Researcher: The target is a YceI family protein from Actinomycetes: MPTTTPQLGRYKLDPGTSTVTFLTRHLFGLGVVRGTFPLRSGTVDVTEPATDSRMHVELDTAGFRTGNPRRDASVRAMLDVARFPVMTYQDRKLTVRDVTVEVPLAVEEITVVPGGFLALATARVDRYAFGVSAYRGLAARFLDVTVEVTCLRS

The starting design is a 66-residue minibinder: GKFHFKSIDEAVDAAIELLHRPLEFGDEQADEDVNDMYAEGMATLSDDDKKEFQAKLLKAYQAKFE

In silico complex, binder last:
């Protein structure tokens, strides 16, 4: 039976049913880019109070896709995926390449299901904060990220 | 201003050429130049010419890079 309050404890994120999608504008705002980063792994510790809950998420940077191979190659080069194949989110901080910045997640919806919960969360990421500031006409500074995760009780 | 074009089509062609350099070579100066060109156009063009420039730029960009 669904409720809005998950049981306390540790959950694993299911990469197969979880998505991290971003939306940004490009070309001086004239166009829209949608892309995805594959979830590699993740855990959530649901605690009381809920605001003390903790998470650790790893994203596969090399798996980045927007449906445009040339753009994807440029982004992978900009992110230096050969040296930094993983982005991590832990305790409200996102690490991209070798830079760690606080990026709050806004939890929009939680749906309790047998064995775990589904969560919808959003964030706004400032790429300049990570030193990823090239291509100012081609890529917007901010990315709107939507996280849809399936969390299964450990 | 700094940029002088005989037509909107010429300006679009120039912008596309400048955009090519950051995409392939990481050319920071070309990136700066295209940003300056766009800003000058938005500051000096009539509303109708702005719309024409923007529409043609997006179409040309999609044709070349997507």
């Amino acid at each position: 039976m669904p409720t809005t309050t998950p049981q306390l404890g540790r959950y694993k994120l299911d990469p197969g049913t979880s998505t991290v999608t971003f939306l940004t504008r490009h070309l001086f705002g004239l166009g829209v880019v949608r892309g995805t980063f594959p979830l590699r792994s993740g855990t959530v510790d649901v605690t009381e109070p809920a605001t003390d809950s903790r998470m650790h998420v790893e994203l596969d940077t090399a798996g980045f896709r927007t449906g445009n191979p040339r753009r994807d190659a440029s982004v992978r080069a900009m992110l230096d995926v050969a040296r930094f194949p993983v982005m991590t989110y832990q305790d409200r901080k996102l690490t991209v390449r070798d830079v760690t910045v606080e990026v709050p997640l806004a939890v929009e919806e939680i749906t309790v299901v047998p064995g775990g919960f589904l969560a919808l969360a959003t964030a706004r990421v400032d790429r300049y904060a990570f030193g990823v500031s090239a291509y100012r006409g081609l890529a917007a500074r901010f990315l709107d990220v939507t996280v849809e995760v399936t969390c299964l009780r450990s | 201003g700094k940029f002088h074009f005989k037509s909107i089509d010429e300006a679009v062609d120039a912008a596309i050429e400048l955009l090519h350099r950051p995409l392939e070579f990481g050319d920071e100066q070309a990136d700066e130049d295209v940003n300056d060109m766009y800003a000058e156009g938005m500051a000096t063009l009539s509303d109708d010419d702005k719309k024409e420039f923007q529409a043609k730029l997006l179409k040309a960009y999609q044709a070349k890079f997507e």

How does it sit?

Modeller: The structures and all effects on binding are computed predictions, not measurements. The binder's three helices mainly meet two target loops. Val34, Tyr38, Gln54, Leu57, Leu58 and Tyr61 gather around the target's His26, Leu27, Phe28 and Leu30. Leu19, Pro22, Leu23, Asp31 and Asn35 engage the target's Tyr135 to Leu138, and Glu66 pairs with target Arg71.

Researcher: With that as the reference, which way does p.Glu66Tyr move binding?

Modeller: Predicted binding deteriorates. Neutral tyrosine cannot keep the terminal glutamate's salt bridge to target Arg71, a likely cause, though the variant has no reliable placement.

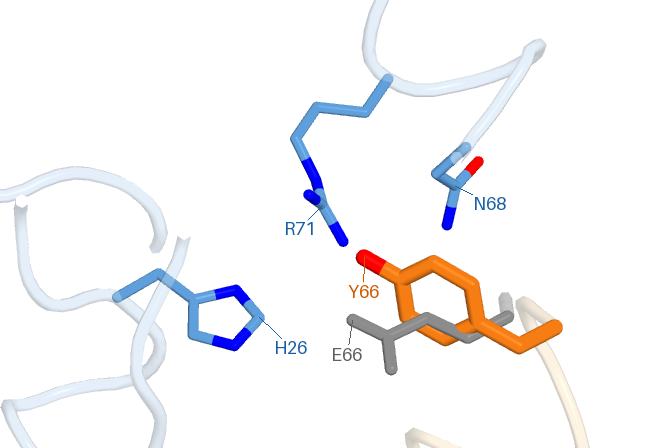
The p.Glu66Tyr edit overlaid on the reference, with the old side chain gray, the new one orange, and target His26, Asn68 and Arg71 blue. In every panel, a dashed line is a polar contact in that particular model; the description keeps to bonds found in a majority of the models.

Researcher: Should we expect improvement from p.Leu19Ile with p.Glu32Ser?

Modeller: No, expect a decline. Leu19 in helix 1 rests on target Leu138, while Glu32 in helix 2 only grazes target Arg136. The new contacts are uncertain, and neither edit can be blamed alone.

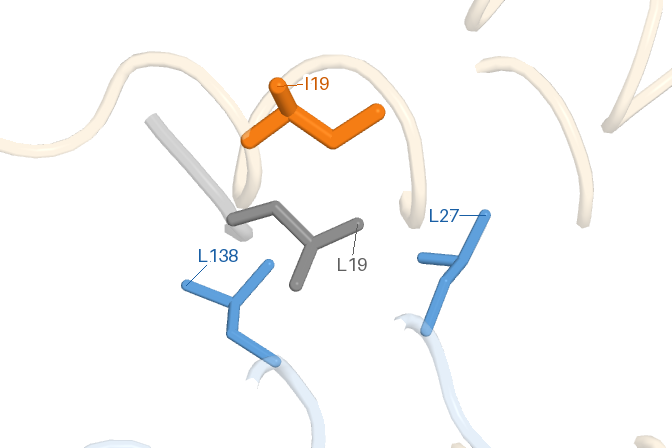
Overlay of p.Leu19Ile near target Leu27 and Leu138.

Researcher: Does p.Leu19Tyr with p.Tyr38Met strengthen or weaken the complex?

Modeller: It is predicted to weaken it. Tyrosine might crowd target Leu138, and methionine removes the helix 2 ring that lay against target Phe28. Without a dependable pose, both remain guesses.

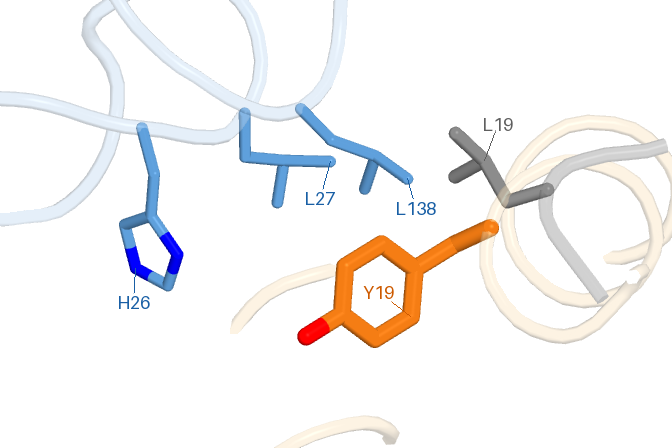
Overlay of p.Leu19Tyr near target His26, Leu27 and Leu138.

Researcher: What direction does p.Tyr61Phe take?

Modeller: Downward, in predicted binding. Tyr61 in helix 3 touches target His26, Leu27 and Leu138. Only its hydroxyl is removed, suggesting that group matters, but the variant's placement is too uncertain to show why.

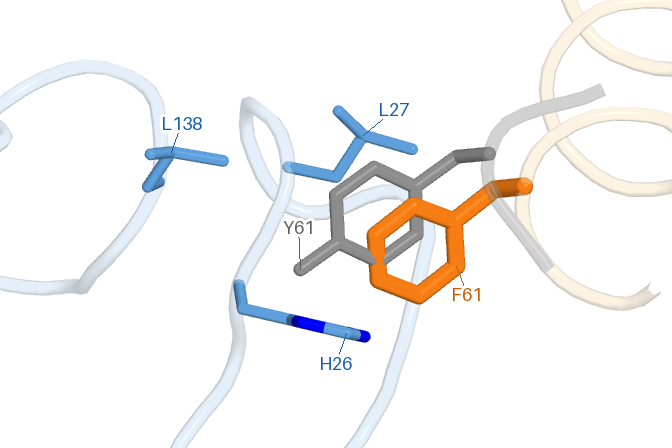
Overlay of p.Tyr61Phe near target His26, Leu27 and Leu138.

Researcher: Would p.Phe65Leu improve the binder?

Modeller: No, a decline is expected. Phe65, ending helix 3, only brushes target Asn68 and Arg70, and leucine's contacts are unresolved, so the interface offers little explanation.

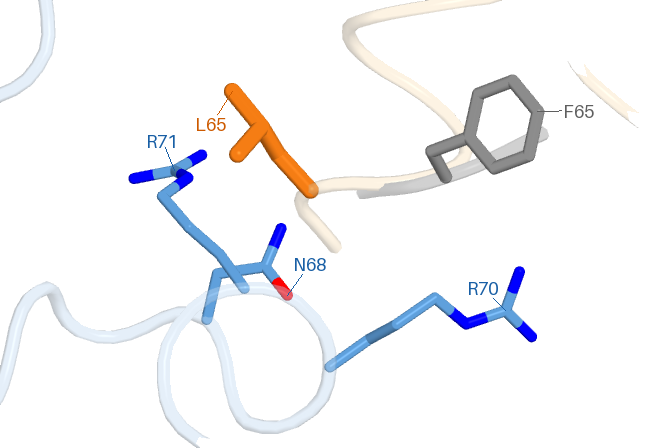
Overlay of p.Phe65Leu near target Asn68, Arg70 and Arg71.

Researcher: Is the complex stronger or weaker with p.Pro22Lys and p.Leu58Asn?

Modeller: Weaker, as modelled, with no settled arrangement. Pro22 in helix 1 lies against target Tyr135 and hydrogen-bonds to it through the binder backbone, while Leu58 in helix 3 covers target Leu27. Either polar replacement could spoil hydrophobic packing.

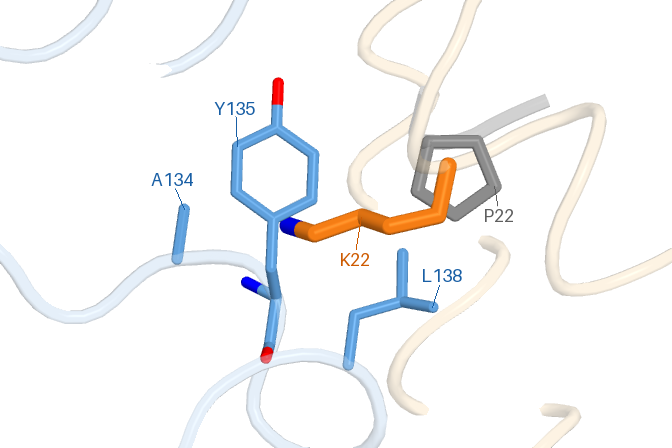
Overlay of p.Pro22Lys near target Ala134, Tyr135 and Leu138.

Researcher: How does binding shift with p.Leu58Phe?

Modeller: It is predicted to fall. Phenylalanine is still hydrophobic, so its larger, flatter shape may suit target Leu27 less well than leucine does. Its own position is doubtful.

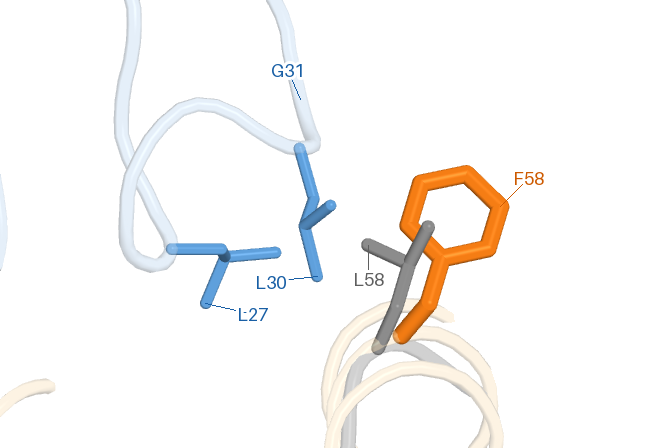
The p.Leu58Phe edit beside target Leu27, Leu30 and Gly31.

Researcher: Should p.Leu57Phe help?

Modeller: No, expect poorer binding. Leu57 in helix 3 fits against target Leu27 and Phe28. A rigid ring may be too bulky there, although no trustworthy pose confirms it.

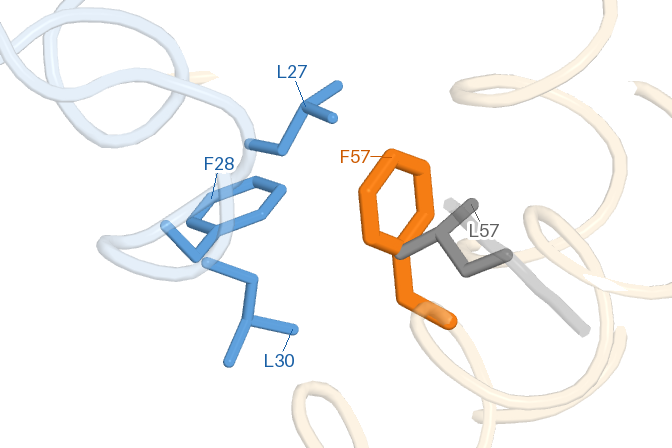
The p.Leu57Phe edit beside target Leu27, Phe28 and Leu30.

Researcher: Does p.Gly26Asn strengthen or weaken the complex?

Modeller: It weakens the modelled complex and leaves the docking uncertain. Binder Gly26 has no lasting target contact, so any explanation is indirect: its loop may need glycine's backbone freedom.

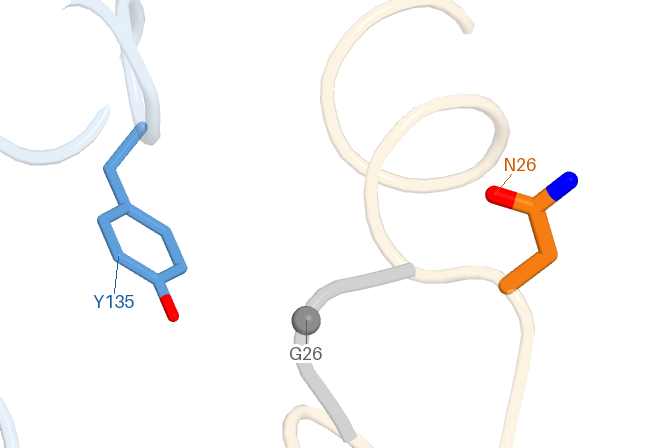
Overlay of p.Gly26Asn near target Tyr135.

Researcher: Which way does p.Pro22Val move binding?

Modeller: Upward: predicted binding improves, and this becomes the reference. Proline's backbone hydrogen bond goes, but valine keeps the packing against target Tyr135 and also reaches target Leu138. A small branched hydrophobe seems well suited to spanning the two. Binder Glu24 also gains a salt bridge to target Arg70.

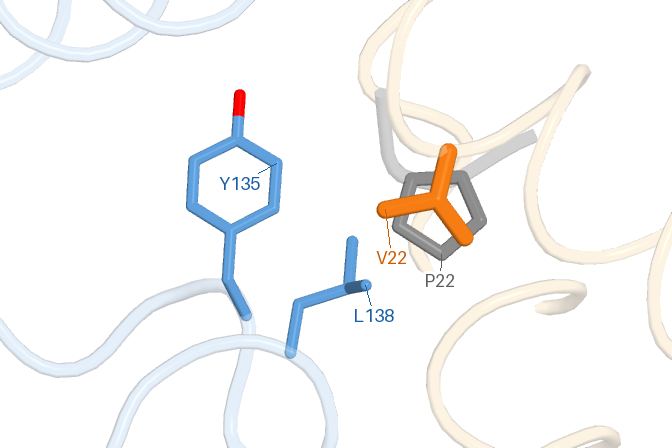
The p.Pro22Val edit beside target Tyr135 and Leu138.

Researcher: If we add p.Asp31Glu, should the binder improve?

Modeller: Yes, improvement is expected, and the edit is carried forward. In the reference, Asp31 in helix 2 hydrogen-bonds to the backbone of target Tyr135. Glutamate bonds to the backbones of both target Tyr135 and Arg136 and leans on that tyrosine, probably thanks to its extra methylene. Binder Asn35 switches its hydrogen bond from the backbone of target Gly137 to that of Arg136, while binder Leu23 and Tyr61 release target Leu138.

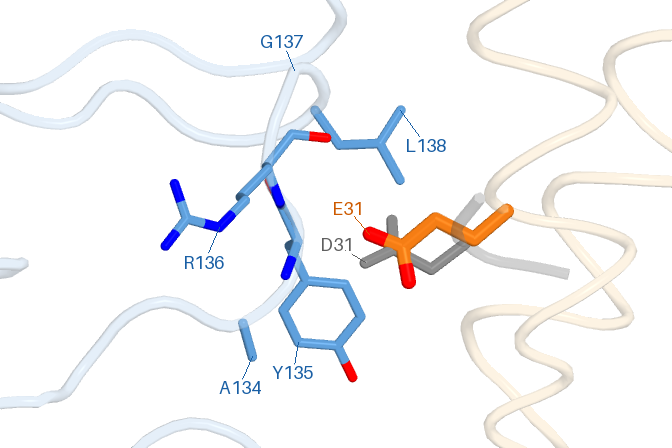
The p.Asp31Glu edit beside target Ala134 through Leu138.

Researcher: Do p.Glu31Val and p.Tyr38Asn together strengthen or weaken the complex?

Modeller: They are predicted to weaken it greatly, and no clear placement emerges. Valine cannot make glutamate's hydrogen bonds to the target backbone, and asparagine offers target Phe28 no ring. Both target loops probably lose support, but the effects cannot be separated.

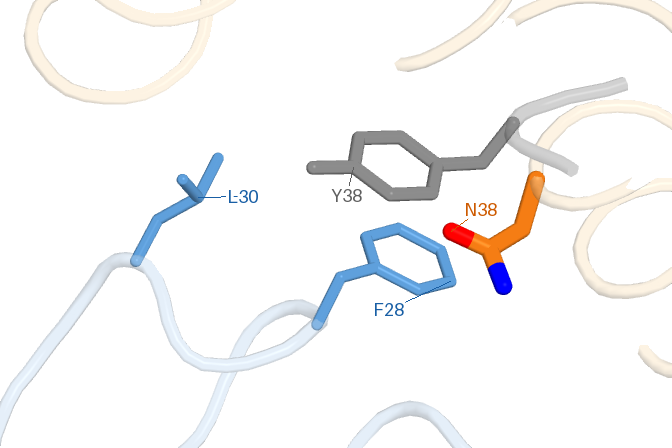
Overlay of p.Tyr38Asn near target Phe28 and Leu30.

Researcher: What is the direction for p.Leu19Ile with p.Glu40Gln?

Modeller: Predicted binding improves, and both edits join the reference. Isoleucine keeps leucine's contact with target Leu138, while position 40 in helix 2 makes no consistent contact either way. Binder Val22 picks up target Leu138 again, and binder Asn35 settles against target Arg136. Neither edit earns sole credit. Since p.Leu19Ile also appeared in a poorer variant, its partner or background seems to matter.

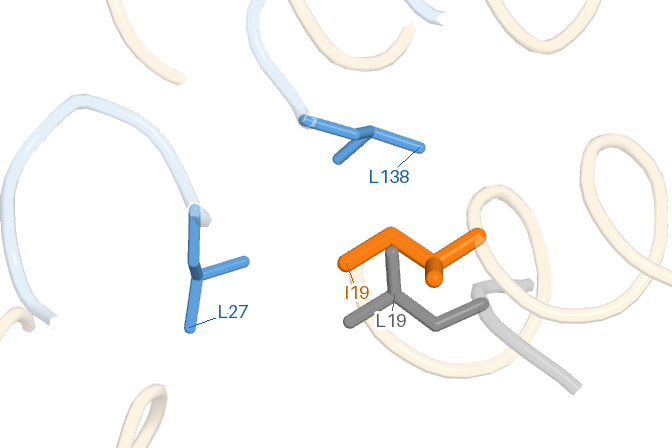
The p.Leu19Ile edit beside target Leu27 and Leu138.

Researcher: Should we expect a gain from p.Leu23Tyr?

Modeller: No, expect no meaningful change, so the reference stays. Leu23 in helix 1 now rests on target Tyr135. Tyrosine keeps that contact and adds target Leu138, which binder Ile19 and Val22 may already cover adequately.

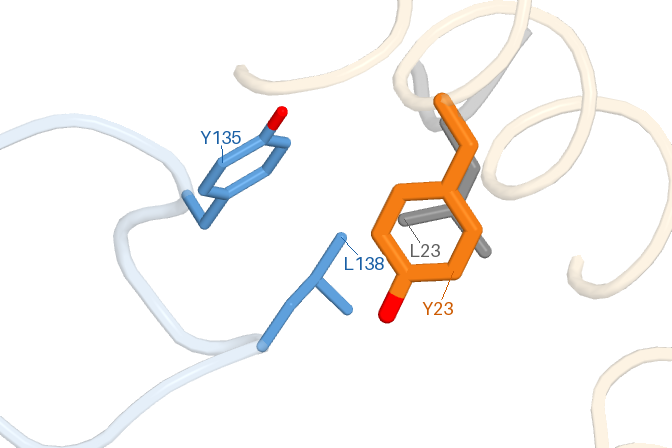
The p.Leu23Tyr edit beside target Tyr135 and Leu138.

Researcher: Does p.Val34Phe with p.Leu57Met tighten or loosen the complex?

Modeller: It loosens it greatly, by prediction. In helix 2, Phe34 keeps valine's contact with target Phe28 and adds target Leu138. But Met57 gives up target Leu27 and Phe28 and merely skims target Leu30. Binder Leu58 also loses target Leu27, and binder Asn35 shifts its packing from target Arg136 to Phe28. The ring may displace helix 3, or methionine may simply fit poorly.

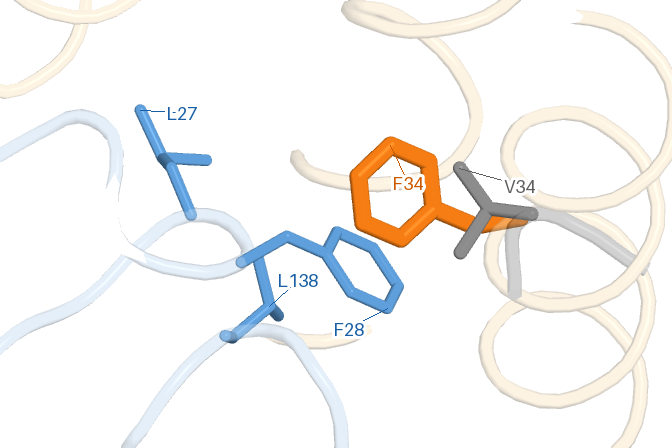
The p.Val34Phe edit beside target Leu27, Phe28 and Leu138.

Researcher: Which way does p.Ser46Pro move binding?

Modeller: Neither way appreciably, as computed, and it is not kept. Proline restricts the backbone, but neither residue engages the target steadily from this binder loop.

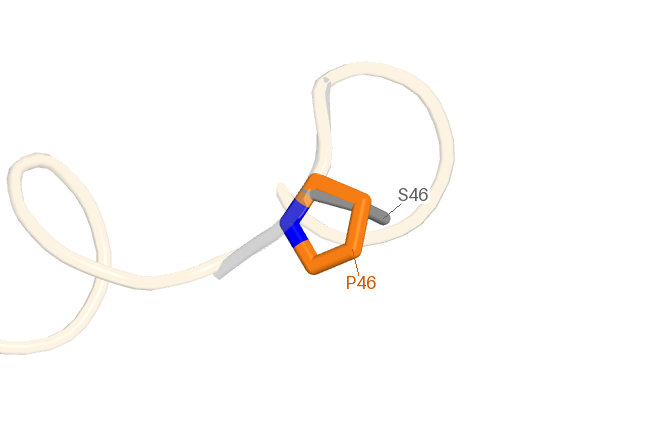
The p.Ser46Pro edit, with no target residue near enough to draw.

Researcher: Would p.Glu10Asp with p.Leu23Tyr improve the binder?

Modeller: No, expect about the same binding, so neither is retained. Position 10 in helix 1 holds no target residue with either acid, and Tyr23 again adds target Leu138 to its contact with target Tyr135 without evident benefit.

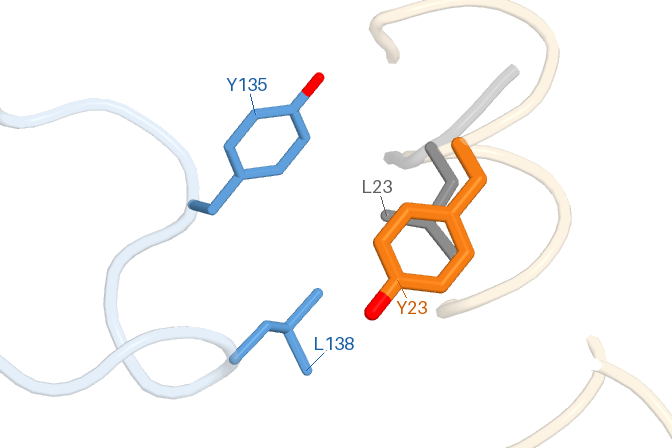
The p.Leu23Tyr edit of this pair beside target Tyr135 and Leu138.

Researcher: Which design is best overall?

Modeller: The one carrying p.Leu19Ile, p.Pro22Val, p.Asp31Glu and p.Glu40Gln. Its predicted binding is far better than the starting design's, and its interface is modelled with confidence: GKFHFKSIDEAVDAAIELIHRVLEFGDEQAEEDVNDMYAQGMATLSDDDKKEFQAKLLKAYQAKFE

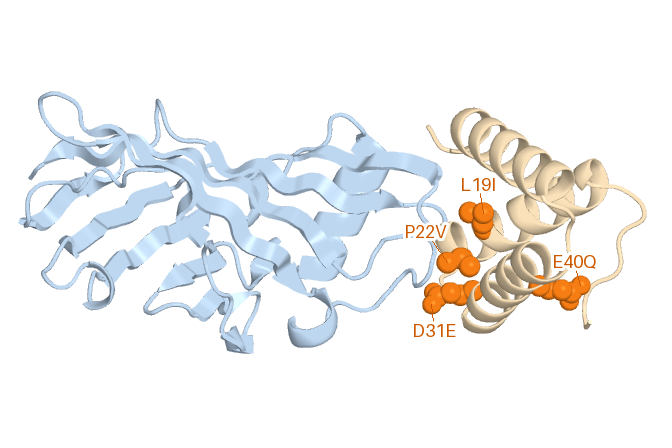
The whole final complex, with the target pale blue, the binder pale orange and the changed side chains as orange spheres.

Researcher: What does this target want from a binder?

Modeller: The predictions favor a hold on both loops. Around target His26, Leu27, Phe28 and Leu30, they favor the binder's aliphatic Val34, Leu57 and Leu58, flanked by Tyr38, Tyr61 and Gln54. At target Tyr135 to Leu138, they favor compact hydrophobes at binder positions 19 and 22, leucine or tyrosine at 23, and Glu31 and Asn35 to hydrogen-bond with the target backbone. An acid at binder position 66 complements target Arg71.

They disfavor phenylalanine at binder positions 57, 58 or 61, leucine at 65, tyrosine at 66 and asparagine at 26. The steepest predicted losses come from pairs: removing both Glu31 and Tyr38, or enlarging Val34 while replacing Leu57. Extra bulk brings no predicted gain merely by touching more of the target.